The starting design is a nanobody modelled against an S-layer homology domain-containing protein from Paenibacillus. It lies across the ends of two target helices and the loops that follow them, and also reaches the target's C-terminus. Every structure and every shift in binding described here comes from computation, not experiment.

Target sequence: MLVRAFDLRDDGTPLNWNDVKETDWHYTVIAAAKQAGLVQGTGKDRFEPNRPITRQEMAVMAAKALGAFTSTPAAANAESVLVRFKDREAIASYAAKAVAMLAQAGIVKGTGSGLFYPKGEGNRAQAAVIDWNIVQKKE

Starting nanobody: DVQLQESGGGLVQAGGSLRLSCAASGSISSFAAMGWWRQAPGKEREFVARIRRRGRIKLADSVKGRFTISIDSAENTLALQMNRLKPEDTAVYYCFAFAGDLYWGQGTQVTVSS

Predicted starting complex, target first:
């Protein structure tokens, strides 16, 4: 999908998060996600795009978006889906259903050695991109 | 924080109609999506209908042609018009909204008798 694929335009409305710069390549996606109601700030006019979050936290955010925008059911057999990950015992209980749902949907694949890495580092900008891609793919 | 409150549930005969409403504490026009899921006794929660910004609608196959989802901007409510109701539509209906996070209402019971 080309730059036009986001179907949102900068209409001159300010993104009132002072820590998201127009020169960043992810600016357009974060602005589109905010305008679409997919993301929230952290308070005090900030989004914190580079704030670290764990892979299992990103999975929870992505699963919520998937459930809200598609008819994808919750994973009925989360434990059986998670067997594909050798480190499944490290996945926190709050994230297990989310990781299973994403794995079953083909959104999360794990590494070539079969690991999910639930405490692996990502950031809030990456989470926003994932949510935006979920919304675009399923529509 | 978004608070959602459903109303309009009740008992209705098969073939009848009901209109559910979901009042929201925040401006619905700013939400990414709103919609309905339902859960019948002993079954998993199932998708019913969703409306996105710009009015894009998705309905479950089981309710297409019978249910209509809409937003009333003046009342700041989401509505689900349910026509030609069947006993298998009996469930608790939950309103949801996605506004930076996912929010749920408490649910309203719909019972369709034969």
């Amino acid at each position: 999908m080309l730059v036009r694929a986001f179907d949102l335009r900068d209409d001159g409305t300010p993104l009132n998060w002072n820590d998201v710069k127009e020169t960043d390549w992810h600016y357009t996606v974060i602005a589109a996600a905010k305008q679409a109601g997919l993301v929230q700030g952290t308070g005090k006019d900030r989004f914190e795009p580079n704030r670290p979050i764990t892979r299992q936290e990103m999975a929870v955010m992505a699963a919520k978006a998937l459930g809200a925008f598609t008819s994808t059911p919750a994973a009925a057999n989360a434990e059986s889906v998670l067997v594909r990950f050798k480190d499944r015992e490290a996945i926190a209980s709050y994230a297990a259903k989310a990781v299973a749902m994403l794995a079953q949907a083909g959104i999360v694949k794990g590494t070539g050695s079969g690991l999910f890495y639930p405490k692996g580092e990502g950031n809030r900008a990456q989470a926003a991109v994932i949510d935006w891609n979920i919304v675009q793919k399923k529509e | 924080d978004v608070q959602l409150q459903e109303s309009g549930g009740g008992l209705v005969q098969a073939g009848g109609s009901l209109r559910l409403s979901c009042a929201a504490s925040g401006s619905i026009s700013s939400f990414a999506a709103m919609g309905w899921w339902r859960q019948a006794p002993g079954k998993e929660r199932e998708f019913v209908a969703r409306i996105r910004r710009r009015g894009r609608i998705k309905l479950a196959d089981s309710v297409k042609g019978r249910f209509t989802i809409s937003i009333d901007s003046a009342e700041n409510t989401l509505a689900l018009q349910m026509n030609r109701l069947k006993p298998e539509d009996t469930a608790v209906y939950y309103c949801f909204a996605f506004a930076g996070d996912l929010y749920w209402g408490q649910g309203t019971q719909v019972t369709v008798s034969s």

Residues are numbered sequentially along each chain, not by an antibody scheme. The binder's F98, in CDR3, rests on a largely nonpolar patch formed by target L38, K64, A65, A68 and F69. Binder A32, A33, R50 and R52 also surround target F69, and both arginines form salt bridges with target E139. At the edge of the patch, binder D101 pairs with target K64, and binder G100 makes a backbone hydrogen bond with target G37.

The first trial, R52L/G100L, is predicted to bind worse than the start. It removes a CDR2 charge that paired with target E139 and puts a bulky side chain where CDR3 meets the target backbone. No reliable pose emerges, and either change could be responsible.

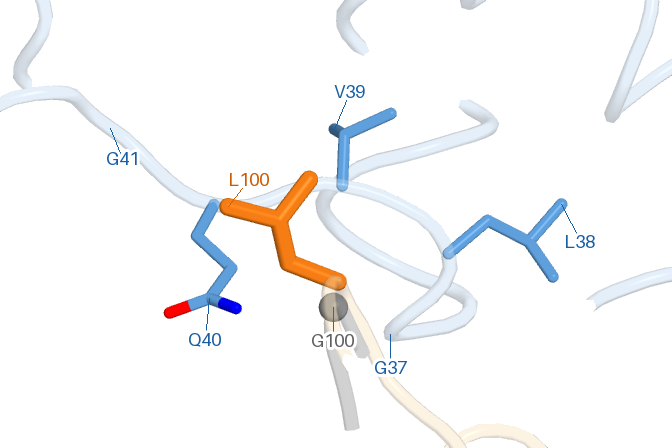
G100L overlaid on the earlier pose near target G37 to G41, with the old side chain gray, the new one orange and target residues blue. These views use one predicted model apiece and draw its polar contacts as dashes; some don't hold up in repeat predictions, and the text doesn't count them.

With F31L/G100N, predicted affinity is also lower than at the start, and the placement is uncertain. Binder F31, in CDR1, only grazed target A36, whereas G100 bonded to target G37. Asparagine may fit poorly at that close approach, though its effect cannot be separated from the leucine's.

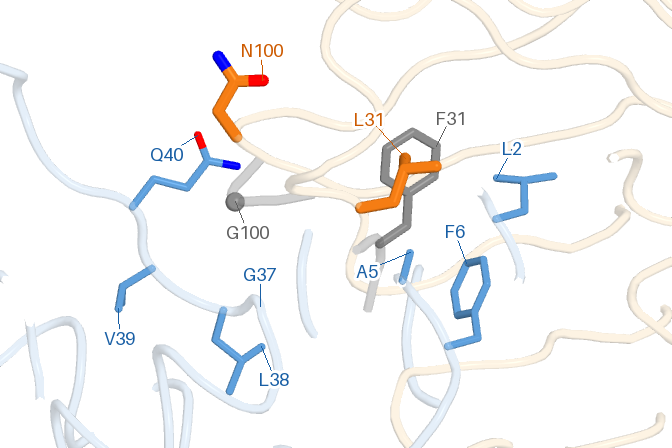
G100N and F31L with target L2, A5, F6 and G37 to Q40.

Trial 3 makes I28V/R54G, and computed binding goes up. Neither position, in CDR1 and CDR2 respectively, holds a steady contact before or after, so the contacts offer no direct explanation. Elsewhere, the binder's framework W37 gains a hydrogen bond to the backbone of target G67, while some packing around the nonpolar patch is lost. This becomes the best design so far.

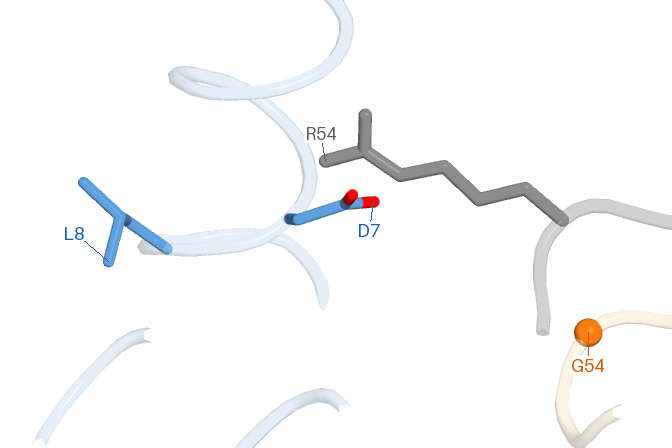
R54G with target D7 and L8.

Adding K58H in CDR2 increases predicted affinity greatly. The lysine only brushed target S71 and E139, and the histidine only brushes E139, but the neighbors rearrange. Binder R50 now packs against target T70 and hydrogen bonds to its backbone, and binder R52 bonds to the backbone of target F69. Binder R52 and R56 give up salt bridges with target E139. Removing a charge from this very basic region may let the arginines settle onto backbone carbonyls. The change is carried forward.

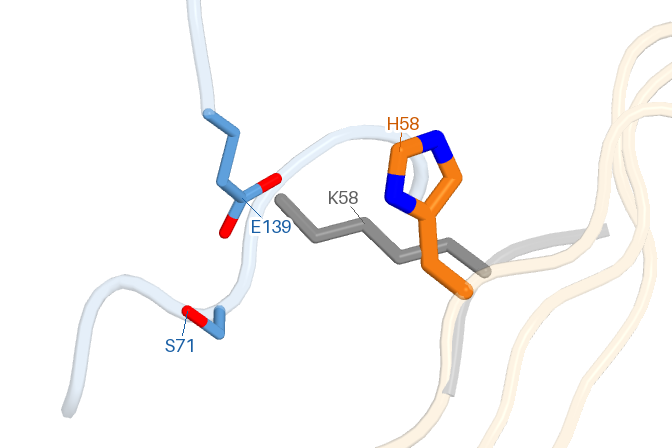
K58H with target S71 and E139.

The next trial, A32I/F96L, is predicted to bind far worse than the best design so far. Binder A32 fitted against target G37 and F69, and the F96 ring, at the base of CDR3, lay on target A68. Isoleucine may crowd the first site, or leucine may cover the second poorly. The variant has no dependable pose to tell which.

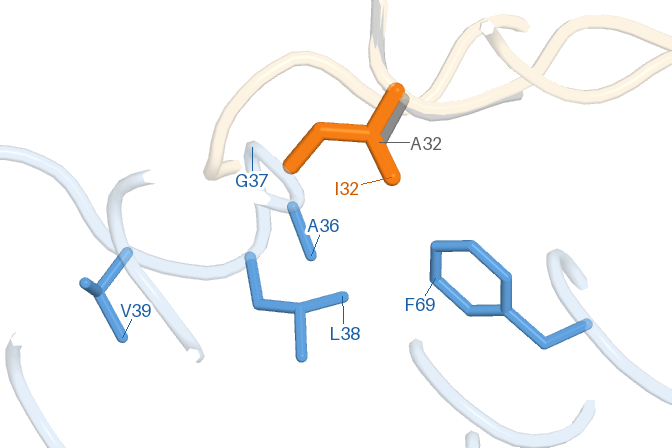
A32I overlaid on the earlier pose, with target A36 to V39 and F69.

For R53K/L102N, predicted affinity is much lower, and the binder is not placed with confidence. Binder R53, in CDR2, hydrogen bonded to the backbone of target Q35, and L102, in CDR3, packed against target K64. Lysine keeps the charge but lacks arginine's broad hydrogen-bonding group, while asparagine is a poor substitute for a nonpolar contact.

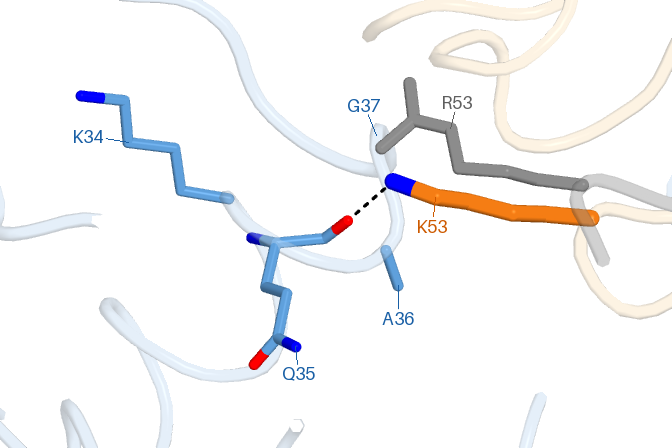
R53K with target K34 to G37.

Trial 7 combines A32R/F96L, and computed binding falls sharply, leaving no convincing pose. A long, charged arginine seems ill suited to alanine's snug place by target G37 and F69. However, F96L is shared with trial 5 and could account for both results.

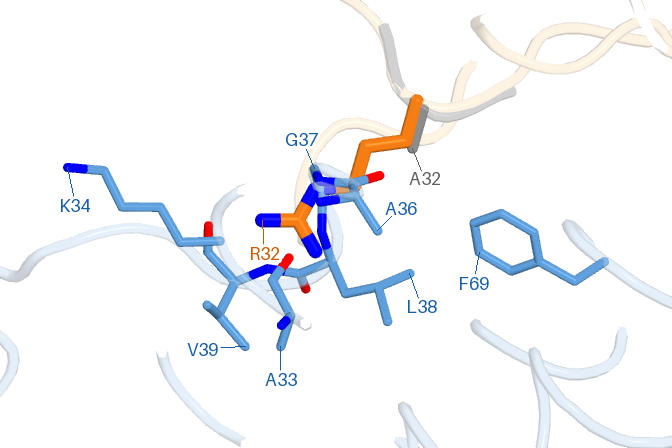
A32R overlaid on the earlier pose, with target A36 to V39 and F69.

Under R52S/F96L, predicted affinity again decreases steeply, with the pose unresolved. Serine is probably too short to reproduce binder R52's packing and backbone hydrogen bond at target F69. Every variant with F96L fares badly, which suggests that the ring on target A68 matters, although that change is never made alone.

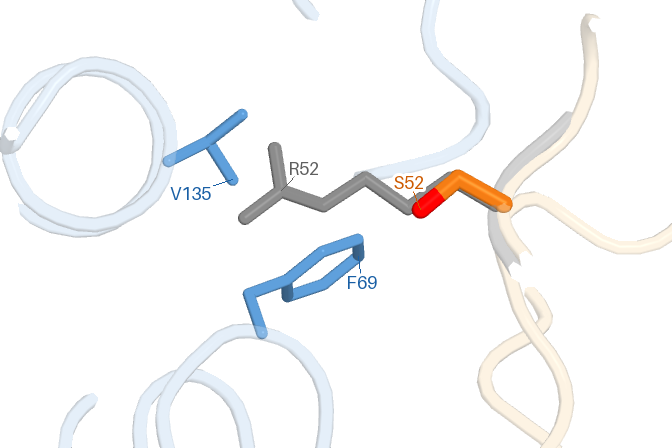
R52S overlaid on the earlier pose, with target F69 and V135.

The CDR3 pair A99L/D101A is predicted to bind much worse. Binder A99 used its backbone to hydrogen bond with target Q40, and D101 formed the salt bridge with target K64. Alanine cannot supply that charge, and leucine might disturb the loop, but there is no trustworthy pose in which to check.

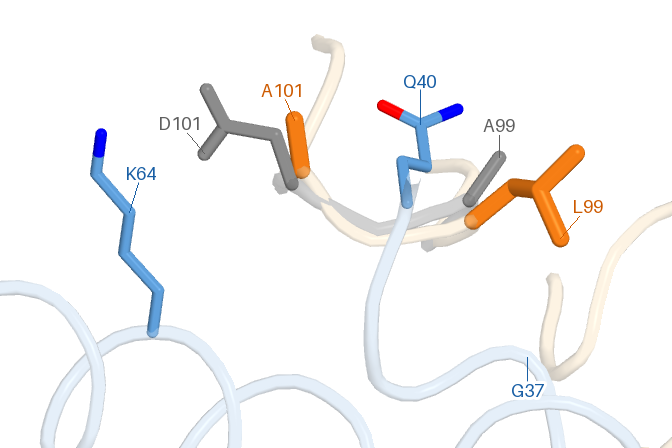
A99L and D101A with target G37, Q40 and K64.

With M34V/R52L, predicted affinity is lower. Binder position 34, in CDR1, makes no steady contact in either form. L52 still packs on target F69 and adds target F6, but it cannot make arginine's hydrogen bond. Binder R50 shifts its own bond from the backbone of target F69 to that of A68 and loses the salt bridge with target E139. The new packing apparently does not repay these polar losses, though M34V may contribute.

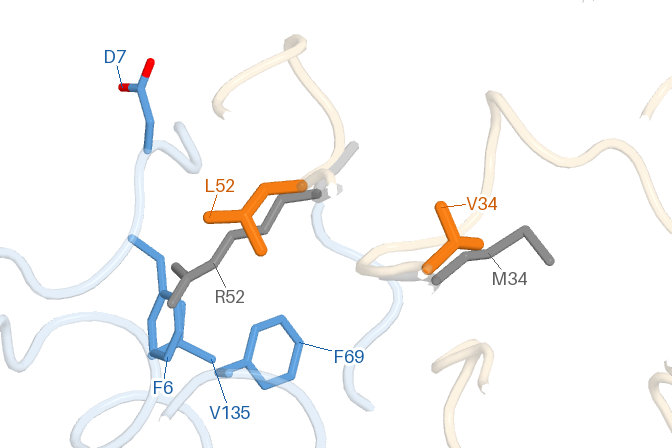
R52L and M34V with target F6, D7, F69 and V135.

Trial 11, R53H/F98L, sends computed binding far down and yields no settled pose. Binder F98 spanned target L38, K64, A68 and F69, a surface that the smaller leucine probably cannot cover. Histidine may also fall short of the target Q35 backbone that binder R53 reached.

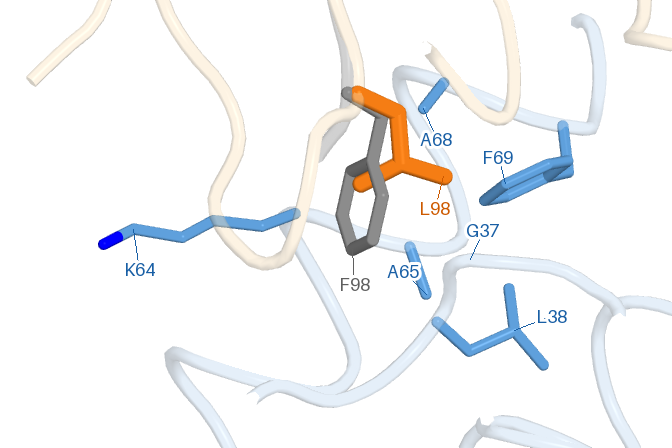
F98L overlaid on the earlier pose, with target L38, K64, A65, A68 and F69.

For F96S/G100V, predicted affinity is far lower, and the pose is again uncertain. Serine takes away the ring that covered target A68, and valine puts a branched side chain beside the backbone bond to target G37. Either could be costly.

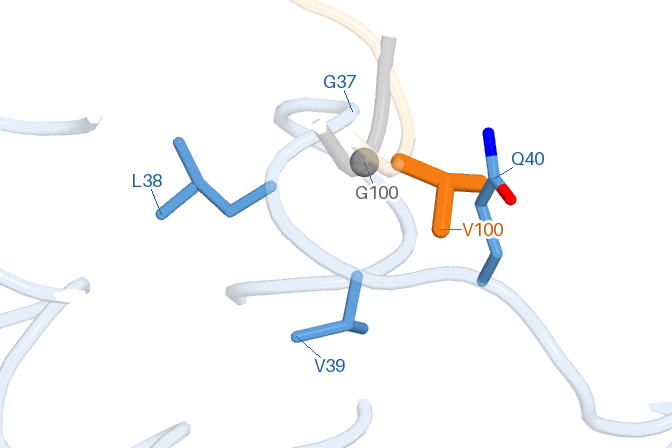
G100V overlaid on the earlier pose, with target G37 to Q40.

The pair F98Y/D101Y decreases predicted affinity heavily, without a credible placement. Tyrosine keeps the ring at binder position 98 but brings a hydroxyl to a mostly nonpolar site. At position 101 it removes the charge that met target K64. Both variants lacking D101 do poorly, each with a second change.

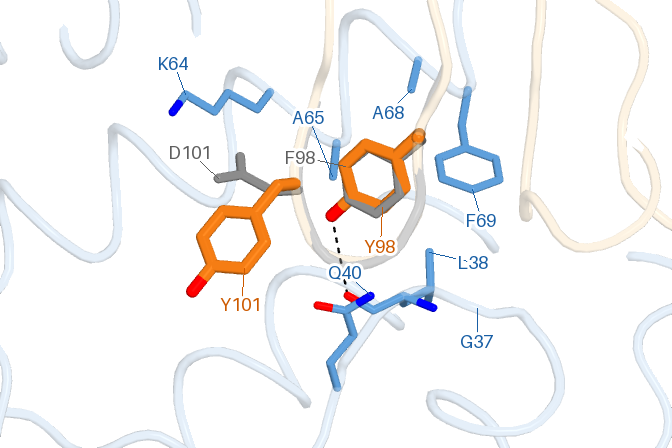
F98Y and D101Y with target L38, Q40, K64, A68 and F69.

Trial 14 introduces S29L/G100A, which is predicted to bind better. Binder position 29, in CDR1, has no steady contact either way. A100 keeps the backbone bond to target G37 and adds packing on target V39 and Q40, while binder A99 loses its bond to Q40. The methyl group is the likelier source of the gain, apparently filling a space that may be too tight for leucine, asparagine or valine. Both changes enter the best design so far.

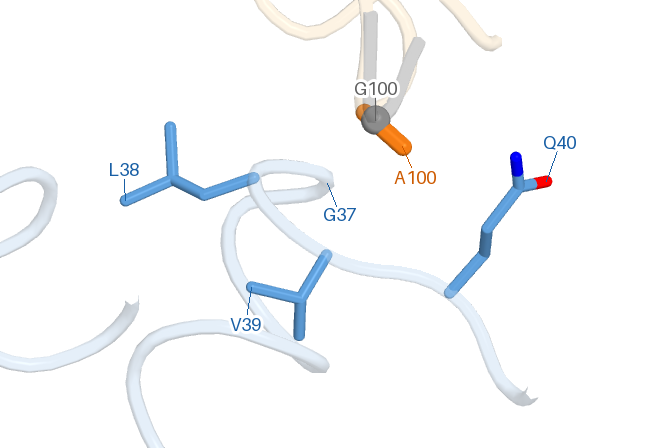
G100A with target G37 to Q40.

With A99D/A100G, computed binding goes down a long way. Binder D99 makes a backbone hydrogen bond to target Q40, but G100 now only skims target G37, L38 and Q40. Binder A32 also loses its packing on target F69, and R52 and R53 lose their bonds to the backbones of target V135 and Q35. The altered CDR3 seems to loosen the wider interface.

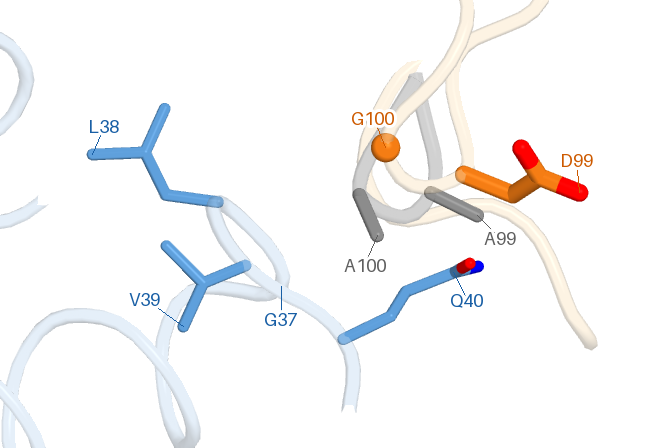
A100G and A99D with target G37 to Q40.

The single change A33N, in CDR1, makes predicted affinity much lower, and no firm pose remains. The alanine packed directly on target F69. Asparagine is larger and polar, and probably cannot be accommodated against that ring.

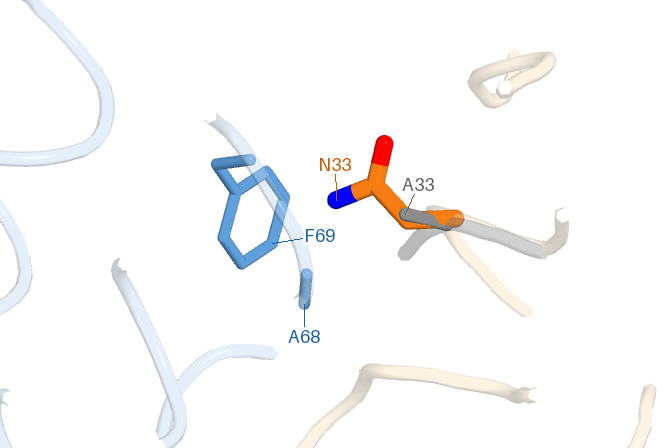
A33N overlaid on the earlier pose, with target A68 and F69.

Trial 17, R53K/F98L, is predicted to bind far worse and has no clear placement. It alters both the hydrogen-bond donor to the target Q35 backbone and the ring on the nonpolar patch. Each change has appeared in another poor variant, so neither can be singled out.

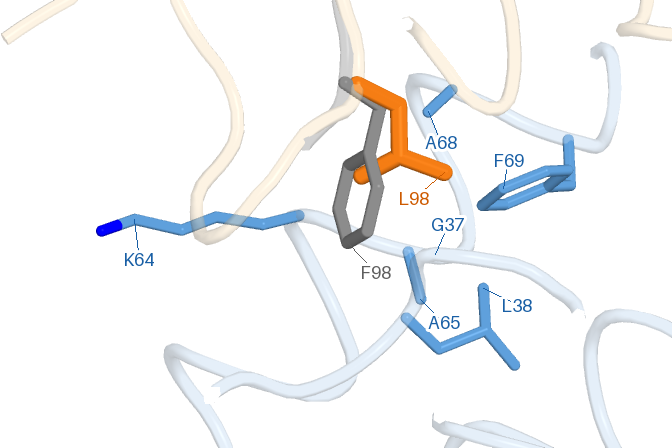
F98L overlaid on the earlier pose, with target L38, K64, A68 and F69.

For R52L/A100G, predicted affinity decreases greatly. Binder L52 packs on target F6 and F69 but lacks arginine's bonds to the backbones of target F69 and V135. Binder G100 retains its bond to target G37 but loses the packing on V39 and Q40. A new bond from binder R50 to the target A68 backbone does not appear to compensate.

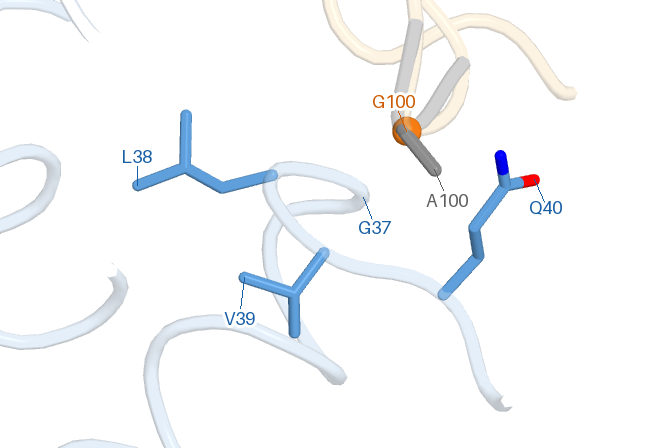
A100G with target G37 to Q40.

The best design overall is that of trial 14, carrying I28V/S29L/R54G/K58H/G100A. It is predicted to bind far better than the start, with moderate confidence in the modelled interface, where binder H58 now hydrogen bonds to target E139.

Final nanobody: DVQLQESGGGLVQAGGSLRLSCAASGSVLSFAAMGWWRQAPGKEREFVARIRRGGRIHLADSVKGRFTISIDSAENTLALQMNRLKPEDTAVYYCFAFAADLYWGQGTQVTVSS

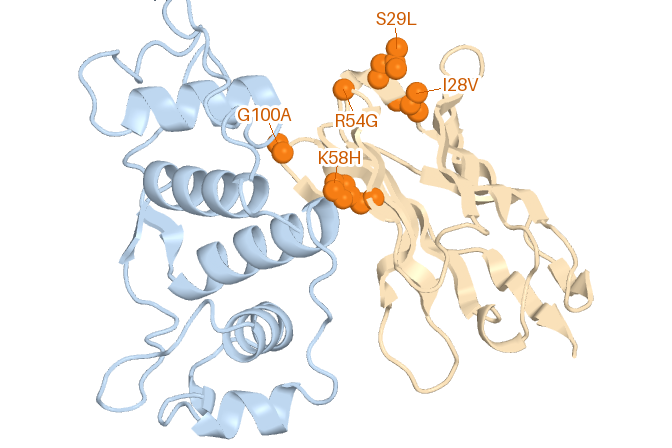
The final complex, with the target pale blue, the binder pale orange and side chains that differ from the start as orange spheres.

The predictions favor a binder that covers target L38, A68 and F69 with phenylalanines at positions 96 and 98 and small alanines at 32 and 33. They favor arginines at 50, 52 and 53 to reach the target backbone at Q35, F69, T70 and V135, with histidine rather than lysine at 58, near target E139. Target K64 is best met by the charge of binder D101 and the packing of L102, and target G37 to Q40 by alanine at 100. The changes to avoid are added bulk at 32, 33 or 100, smaller or more polar replacements for the phenylalanines, and loss of the interface arginines or D101. Only the preferences at 33 and 58 rest on single changes; the rest are inferred from paired changes and modelled contacts.